The starting design is an antibody Fv that sits across several strands and nearby loops of its target, an IPT/TIG domain-containing protein from Deinococcaceae.

Starting design: VH: EVQLVQSGAEVKKPGSSVKVSCKASGYTFTNYFINWVRQAPGQGLEWMGEIFPLYGLTFYAQKFQGRVTITADKSTSTAYMELSSLRSEDTAVYYCARAALLSEDGYAMDYWGQGTTVTVSS VL: DIQMTQSPSSLSASVGDRVTITCRISENRDYELAWYQQKPGKAPKLLIYAADKLADGVPSRFSGSGSGTDFTLTISSLQPEDFATYYCQHSYYSELTFGQGTKLEIK

Target: MKRAIILLTLTATLAACAPTQTQTPMNVQVTPVLVQVSEATAPGGTVTVQGRHLGGPSTARIRLGATEDGRGGYLVPAANIVSWTDSKIVFTVPAGAPVGGGWLFIEVAGRQSTGLPYSVKSAQ

Folding the sequences together gives this model.
């Protein structure tokens, strides 16, 4: 009966904010914490993120190029996600990703993580 | 050298609260989680919760939700665990531990405090 | 709910023996499993992280293995200082859970 357990199949139909936890015990909203991200890469390069409470591959999105408060930027397509565990995410930078600085966030079942600075390098 | 030094032993009455401190040194305090683990006499280890001091973000074991409060003071590199509404079953040694993401897939508690004995008796 | 069973709960062995302690978890998924050693009156000490990685300063006679639901800690040649209680620990959806412990007594 855990909050994270009832995540199940969050599809596009559920993207609109449908948490499904019961009254007992109190629902605990856990903020994913991003601790470290690998060095800046060009589009197509591999990025590794480490943290806590990152959820699993069926429940989460990756946002790049955001502002420090987690707004804007762009979502990494699901096809670019190589692996995703509760503590580690590996993905590739999308081919058309804008070059430059920004902030990396993830979103787990509608909850946004802490952010990390992350830059996309120009292609050679 | 990484060190976690905890406050001294406490004797408490049922219904009161206890606050244990954990002073960290030898590393960048805000870069690592602090976990709290307790051990009742003759029993195993029981995880209570964690804090990431940089953001003050906590997560508590379900069993302790509502009774435990974990905090951190970045200016003194000190974490605190407060347990309220104490019962005799809360008699235990309370440990703080630094936790880190060790290598690719390892979240583990690599340095531990010496433990703080809390005795709850009437 | 996730069940975690550590076995045996206790054992006695002689110096030089090969000792194996197991930790079984009721669900198969990507776990971060760690092993800790605790001597009487002391704080636990990390031995193994990520199921099979040896922590700094831990003797090479200790090793970890396993994946999915079954994990083992092996001491290849038991030494007198290995008298202790051993705990496995995993993380699952934000909660850390310890096994109940295995007390190792040396004859």
């Amino acid at each position: 009966m855990k909050r994270a357990i009832i995540l199940l199949t969050l599809t596009a139909t559920l993207a609109a904010c449908a948490p499904t936890q019961t009254q007992t015990p109190m629902n605990v909203q856990v903020t994913p914490v991003l601790v470290q991200v690998s060095e800046a890469t060009a589009p197509g390069g591999t990025v590794t993120v480490q943290g806590r409470h990152l959820g699993g591959p069926s429940t989460a999105r990756i946002r790049l190029g955001a502002t420090e408060d987690g707004r804007g930027g762009y979502l990494v397509p699901a096809a670019n996600i190589v692996s995703w565990t509760d503590s580690k995410i590996v993905f590739t930078v999308p081919a058309g990703a804008p070059v430059g600085g920004g902030w990396l966030f993830i979103e787990v079942a509608g909850r946004q993580s802490t952010g990390l600075p992350y830059s996309v390098k120009s292609a050679q | 050298e990484v060190q976690l030094v905890q406050s001294g032993a406490e004797v408490k009455k049922p219904g009161s609260s206890v606050k244990v401190s954990c002073k960290a040194s030898g590393y960048t305090f805000t870069n690592y989680f602090i976990n709290w683990v307790r051990q009742a006499p003759g029993q195993g280890l029981e995880w209570m919760g964690e804090i990431f001091p940089l953001y003050g973000l906590t997560f508590y074991a379900q069993k302790f939700q509502g009774r435990v409060t974990i905090t951190a003071d970045k200016s003194t590199s000190t974490a605190y665990m407060e347990l309220s509404s104490l019962r005799s079953e809360d008699t235990a040694v309370y440990y703080c531990a630094r936790a880190a993401l060790l290598s690719e897939d390892g979240y583990a508690m690599d340095y531990w405090g010496q433990g703080t004995t809390v005795t709850v008796s009437s | 709910d996730i069940q975690m069973t550590q076995s045996p709960s206790s054992l006695s062995a002689s110096v030089g023996d090969r000792v194996t302690i197991t930790c079984r978890i009721s669900e198969n998924r990507d776990y971060e499993l760690a092993w800790y050693q605790q001597k009487p009156g002391k704080a636990p000490k990390l031995l193994i992280y990520a199921a099979d990685k040896l922590a700094d300063g831990v003797p090479s006679r200790f090793s970890g293995s396993g994946s999915g639901t079954d994990f083992t800690l092996t001491i290849s040649s038991l030494q007198p200082e290995d008298f202790a209680t051993y705990y496995c620990q995993h993380s699952y959806y934000s909660e850390l859970t310890f096994g109940q412990g295995t007390k190792l007594e040396i004859k």

Binder residues carry H: (heavy chain) or L: (light chain), target residues have no prefix, and numbering runs sequentially along each chain. All structures are computed, and each effect on binding reflects how a prediction model rates the interface, not a measurement.

H:E50 forms a salt bridge with R52 and a hydrogen bond to H53. H:F33 and H:F52 cover V33 and V35, while the third heavy-chain loop lies along Q50, G51 and R52. From the light chain, L:E32 hydrogen-bonds to S87 and L:S94 to H53. Each variant is built on and compared with the reference, the best design so far.

## Variant 1

Q: H:F59 rests against V28, V30 and H53, and L:Y93 grazes D86. What do H:F59Y and L:Y93G do together?

A: The variant scores below the reference and is dropped. Its placement is too uncertain to reveal contacts. Glycine may loosen the light-chain loop, but the two changes cannot be separated here.

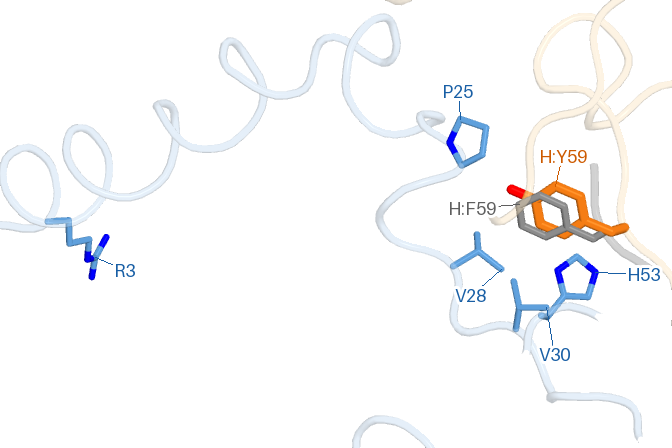
H:F59Y near V28, V30 and H53, with the old side chain gray, the new one orange and target residues blue. These views use one predicted model apiece and draw its polar contacts as dashes; some don't hold up in repeat predictions, and the text doesn't count them.

## Variant 2

Q: H:E104 lies against K88, and H:Y107 against R52. What follows from H:E104S with H:Y107R?

A: Predicted affinity falls sharply, so the reference stays. No reliable pose emerges. Removing an acid near K88 while adding a positive charge near R52 plausibly suits this basic surface poorly.

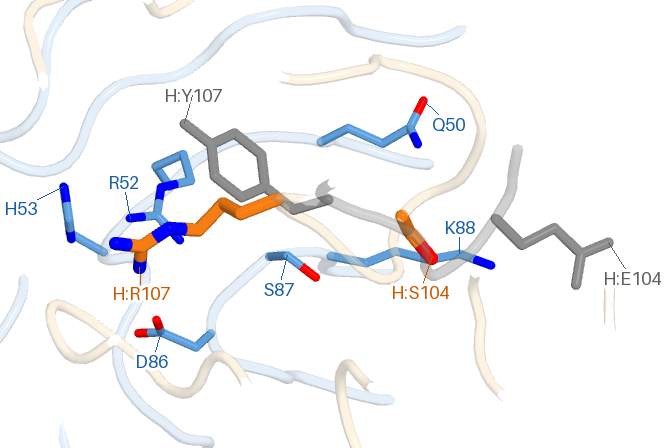
H:E104S and H:Y107R, laid onto the earlier design's pose, near Q50, R52 and K88.

## Variant 3

Q: H:Y107F removes the hydroxyl from the ring that meets R52. How does it fare?

A: It is predicted to bind more tightly and becomes the reference. In a shifted pose, H:F107 reaches V35 and G51 as well as R52, and the H:E104 backbone gains a hydrogen bond to Q50, though H:F52 loses V35. A nonpolar ring probably settles more easily beside valine and glycine.

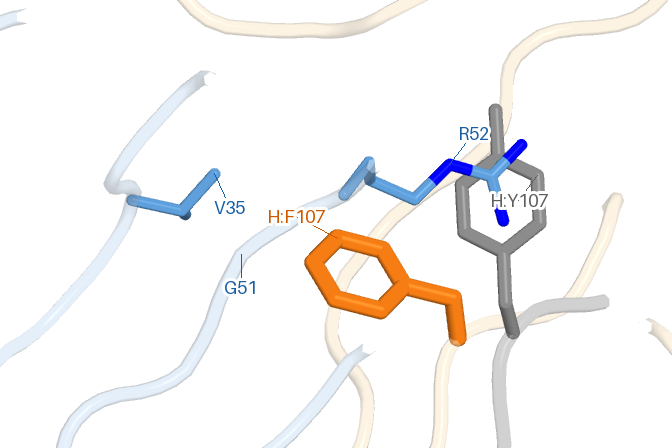
H:Y107F with V35, G51 and R52.

## Variant 4

Q: H:Y55 leans on T114. What does the larger ring of H:Y55W do?

A: Computed binding goes down, and tyrosine stays. H:W55 still meets only T114, while the pose moves and the L:Y93 backbone gains a hydrogen bond to D86. The extra bulk may disturb the fit without finding a new partner.

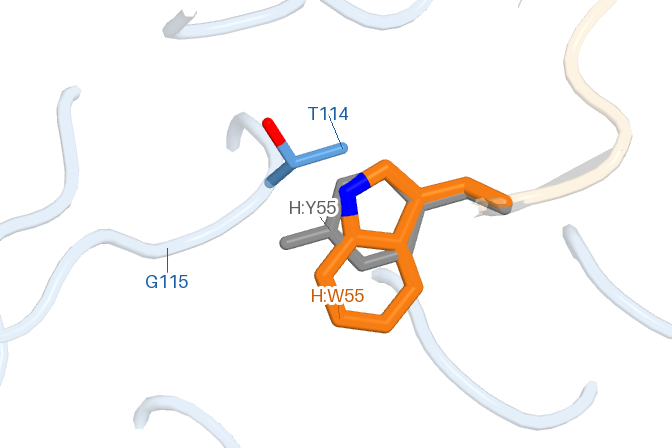
H:Y55W near T114 and G115, with the old binder laid onto the new pose.

## Variant 5

Q: L:E32 now forms a salt bridge with R52 and nestles against S87, with a hydrogen bond. What is the effect of L:E32T?

A: Predicted affinity holds about level, and the change is not kept. Threonine only brushes S87. The lost polar bonds may have been worth little more than the bonds to water they replaced.

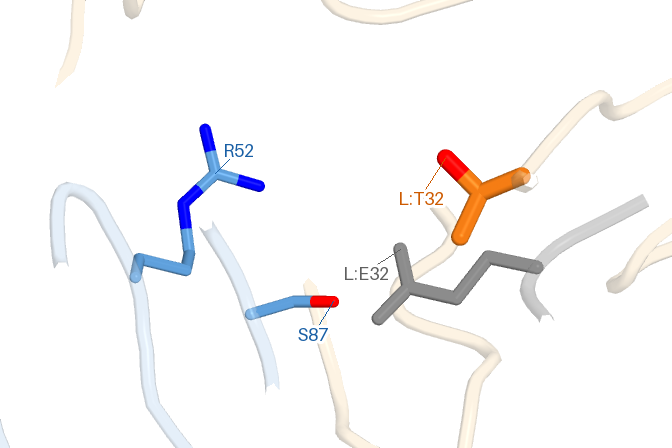
L:E32T with R52 and S87.

## Variant 6

Q: H:F52 covers V33, and L:L96 just reaches R52. How do H:F52Y and L:L96F perform?

A: The predicted effect is positive, and both carry forward. The pose adjusts, with H:Y52 still on V33 and L:F96 now lying against R52. Aromatic faces suit arginine's flat, charged end, which could explain the gain, though neither change is tested alone.

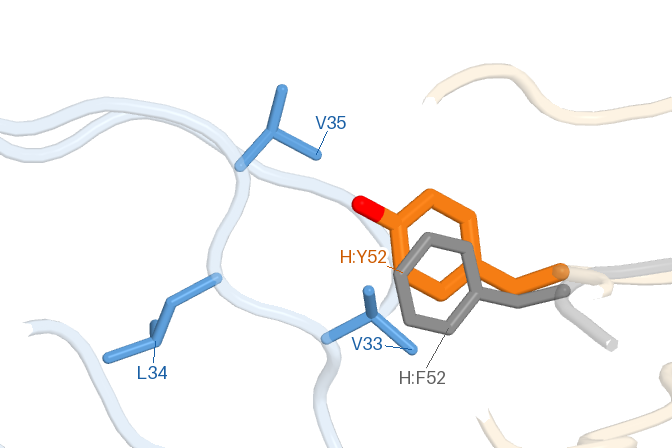
H:F52Y beside V33, L34 and V35.

## Variant 7

Q: L:R29 has no consistent contact with the target. Does L:R29M matter?

A: It scores about level with the reference, which stays. Methionine finds no lasting partner either, and elsewhere H:F59 loses touch with V33. The position seems too peripheral to matter much.

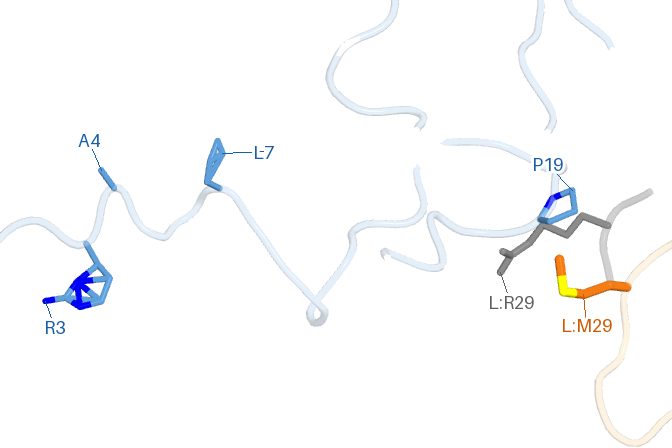
L:R29M with R3, A4, L7 and P19.

## Variant 8

Q: H:F59 contacts V30, V33 and H53. What does H:F59Y do alone?

A: Computed binding is essentially unchanged, and phenylalanine stays. In a shifted pose, tyrosine gives up V33 and hydrogen-bonds to the T31 backbone, while L:S94 trades its hydrogen bond to H53 for contact with R52. These exchanges may cancel. The result casts suspicion on L:Y93G in variant 1, although the background differs.

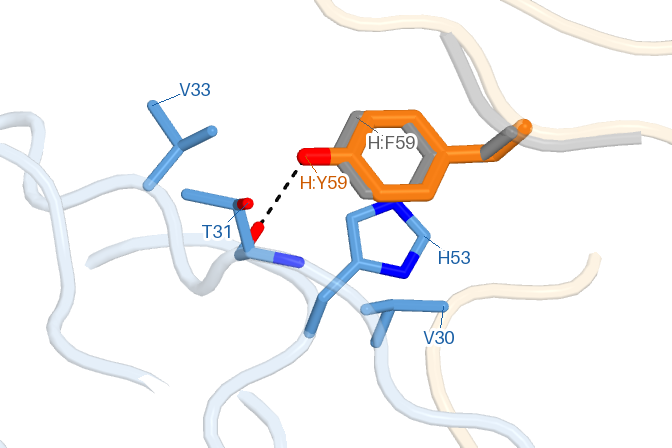
H:F59Y among V30, T31, V33 and H53.

## Variant 9

Q: In the reference, L:Y93 sits against P25. What happens with L:Y93I?

A: The predicted effect is neutral, so it is set aside. The pose moves, and the isoleucine backbone hydrogen-bonds to D86. The aromatic side chain appears dispensable here.

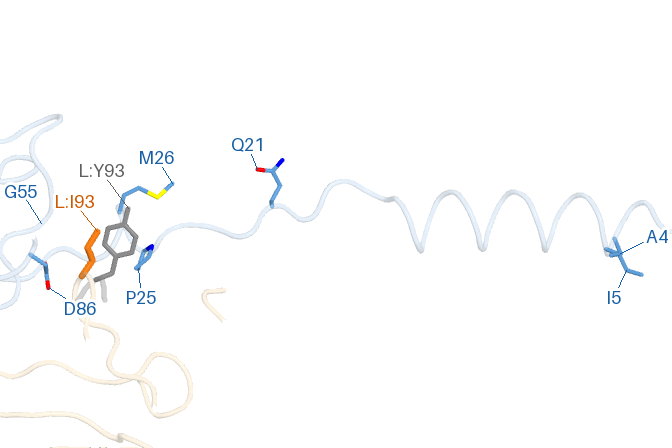
L:Y93I with nearby target residues including P25 and D86.

## Variant 10

Q: H:A99 makes no lasting contact with the target. What comes of H:A99L?

A: Predicted affinity rises, making this the reference. The binder resettles, and leucine reaches R52. The longer nonpolar side chain probably fills space that alanine leaves empty beside the arginine.

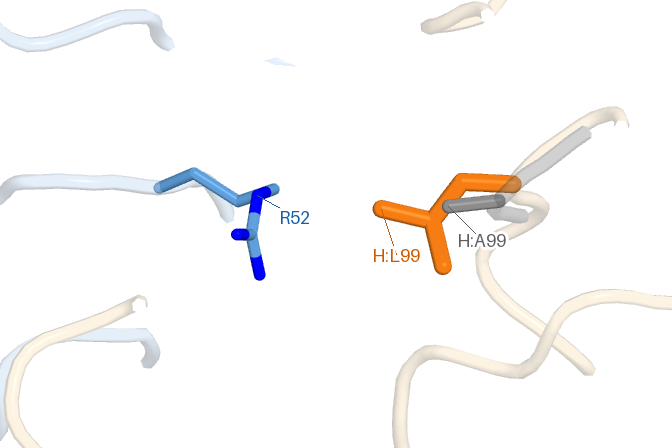
H:A99L beside R52.

## Variant 11

Q: L:S91 skims R52. How does L:S91N compare?

A: It scores much like the reference and is not adopted. Despite a shift in pose, asparagine also only skims R52, so this polar swap apparently adds nothing useful.

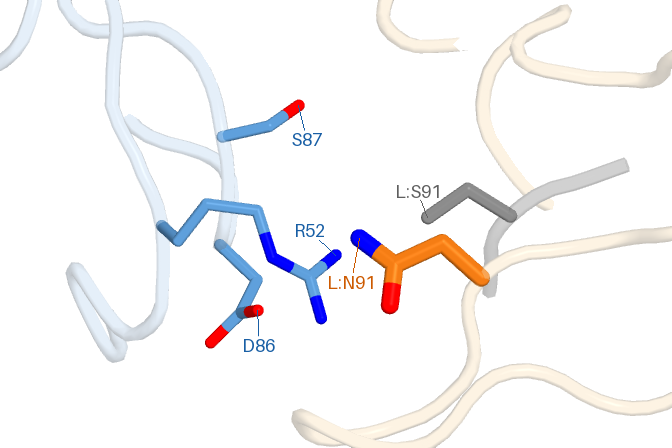
L:S91N with R52, D86 and S87.

## Variant 12

Q: H:L99 rests on R52, and L:Y93 now lightly touches D86. What do H:L99W and L:Y93N do?

A: Computed binding goes up, and both enter the reference. In the adjusted pose, H:W99 spans G51 and R52, H:F107 exchanges R52 for Q50, and L:S94 loses a hydrogen bond to the H53 backbone. L:N93 has no stable partner. The broad tryptophan ring is a plausible cause, but the pairing leaves the credit unsettled.

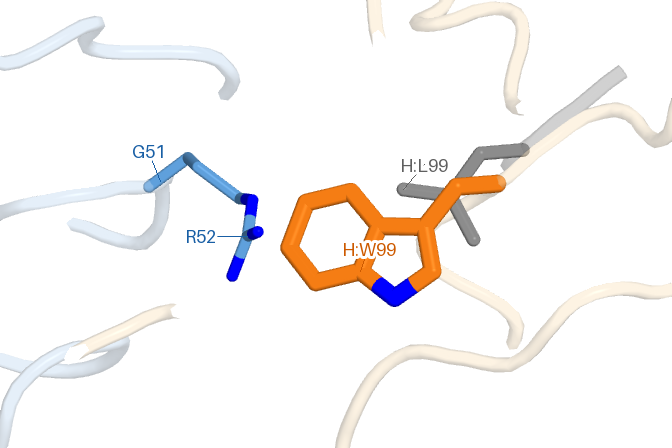
H:L99W with G51 and R52.

## Variant 13

Q: H:F107 contacts V35, Q50, G51 and S87. L:S94 hydrogen-bonds to H53, D86 and, through its backbone, R52. What results from H:F107L with L:S94R?

A: The pair scores far below the reference and is discarded. It cannot be placed reliably on the target. Leucine may cover less surface than the ring, and arginine may crowd the serine's site and repel R52; either could be responsible.

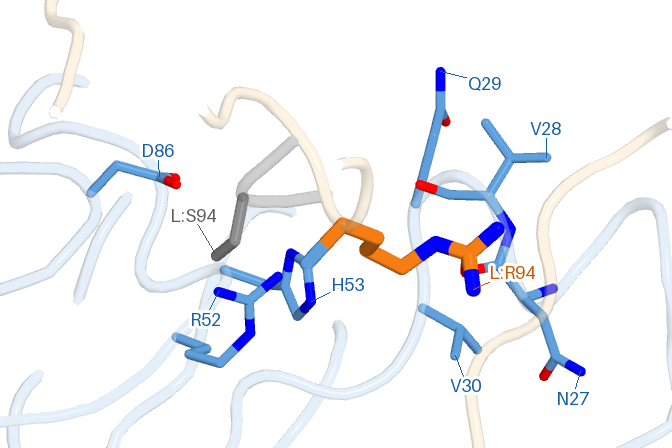
L:S94R with target residues including R52, H53 and D86.

## Variant 14

Q: H:F33 lies against V33 and R52, while L:D30 grazes T85. How do H:F33Y and L:D30Y fare?

A: The variant is predicted to bind much more weakly, and neither change is kept. As the pose shifts, H:Y33 loses V33, L:S94 no longer nestles against H53, and L:Y30 finds no consistent partner. A hydroxyl may be unwelcome beside V33, though the light-chain change could also contribute.

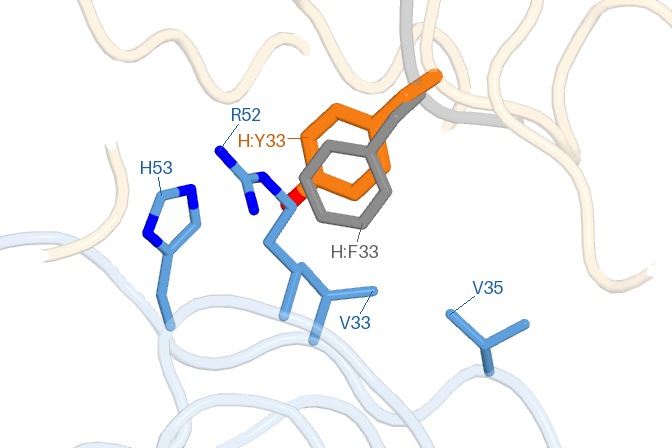
H:F33Y with V33, V35, R52 and H53.

## Variant 15

Q: H:L57 leans on T31. What does introducing an acid with H:L57D do?

A: The predicted effect is strongly negative, so leucine stays. Aspartate touches V30 and hydrogen-bonds to both the side chain and backbone of T31. However, the pose moves, H:F59 loses V30, and H:E104 loses a backbone hydrogen bond to K88. The new bonds probably cannot repay this rearrangement and the cost of partly burying a charge.

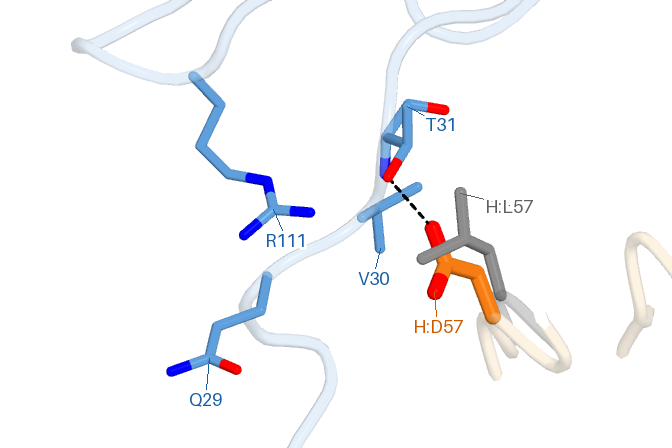
H:L57D near Q29, V30, T31 and R111, with the old binder laid onto the new pose.

## Variant 16

Q: L:Y31 rests on T85. What happens when L:Y31G removes its side chain?

A: Predicted affinity hardly moves, and the reference stands. Glycine makes no regular contact, suggesting that the ring on T85 contributes little.

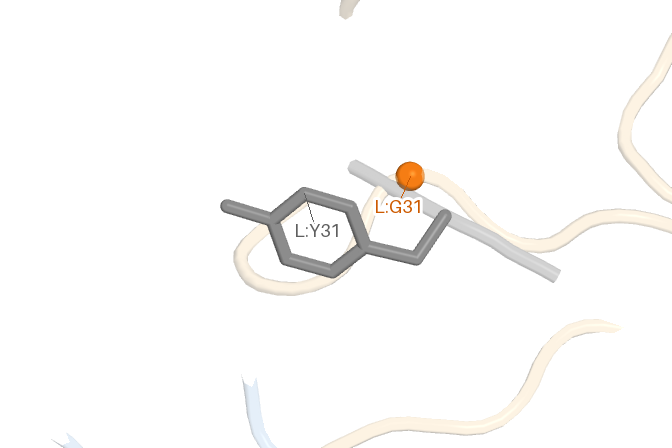
L:Y31G, with the old binder laid onto the new pose and no target residue close enough to draw.

## Variant 17

Q: H:Y52 covers V33. What is the result of H:Y52Q?

A: Computed binding goes down, and tyrosine is retained. Glutamine only brushes V33, and H:W99 loses G51. Both phenylalanine and tyrosine cover this valine, so a ring probably suits it better than a flexible polar chain.

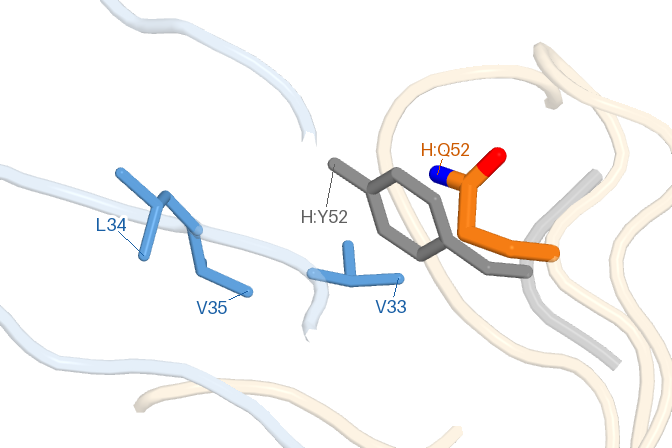
H:Y52Q beside V33, L34 and V35.

## The final design and what the predictions favor

The best design is variant 12, which scores far above the start and has a confidently predicted interface. Relative to the start, it carries H:F52Y, H:A99W, H:Y107F, L:Y93N and L:L96F.

Final design: VH: EVQLVQSGAEVKKPGSSVKVSCKASGYTFTNYFINWVRQAPGQGLEWMGEIYPLYGLTFYAQKFQGRVTITADKSTSTAYMELSSLRSEDTAVYYCARWALLSEDGFAMDYWGQGTTVTVSS VL: DIQMTQSPSSLSASVGDRVTITCRISENRDYELAWYQQKPGKAPKLLIYAADKLADGVPSRFSGSGSGTDFTLTISSLQPEDFATYYCQHSYNSEFTFGQGTKLEIK

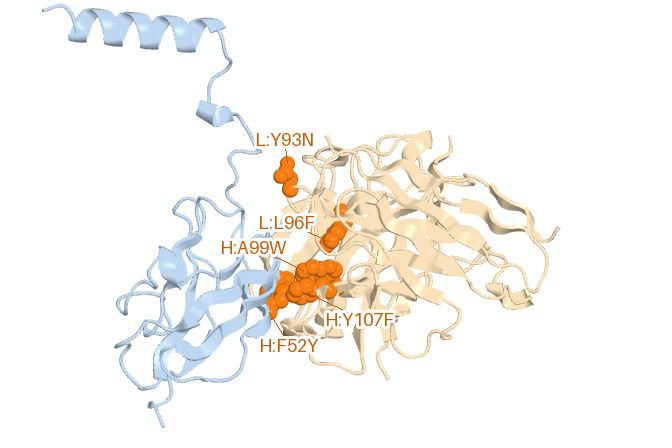
The whole final complex, with the target pale blue, the binder pale orange and side chains that differ from the start as orange spheres.

The predictions favor large nonpolar or aromatic side chains around R52, G51 and the neighboring valines. Single changes support phenylalanine at H:107, more bulk than alanine at H:99, and a ring at H:52. Support for H:W99, L:F96 and H:F33 comes from paired changes and is less direct. In the final model, polar anchoring at R52 and H53 comes from the acid H:E50, which is never varied, and the small L:S94.

Nearby, the predictions favor leucine over aspartate at H:57 and tyrosine over tryptophan at H:55. More tentatively, they argue against added positive charge near R52 and a hydroxyl at H:33. The single changes at L:29, L:31, L:32, L:91, L:93 and H:59 make little difference. Overall, computed binding benefits more from close nonpolar packing around R52 than from extra hydrogen bonds at the edges.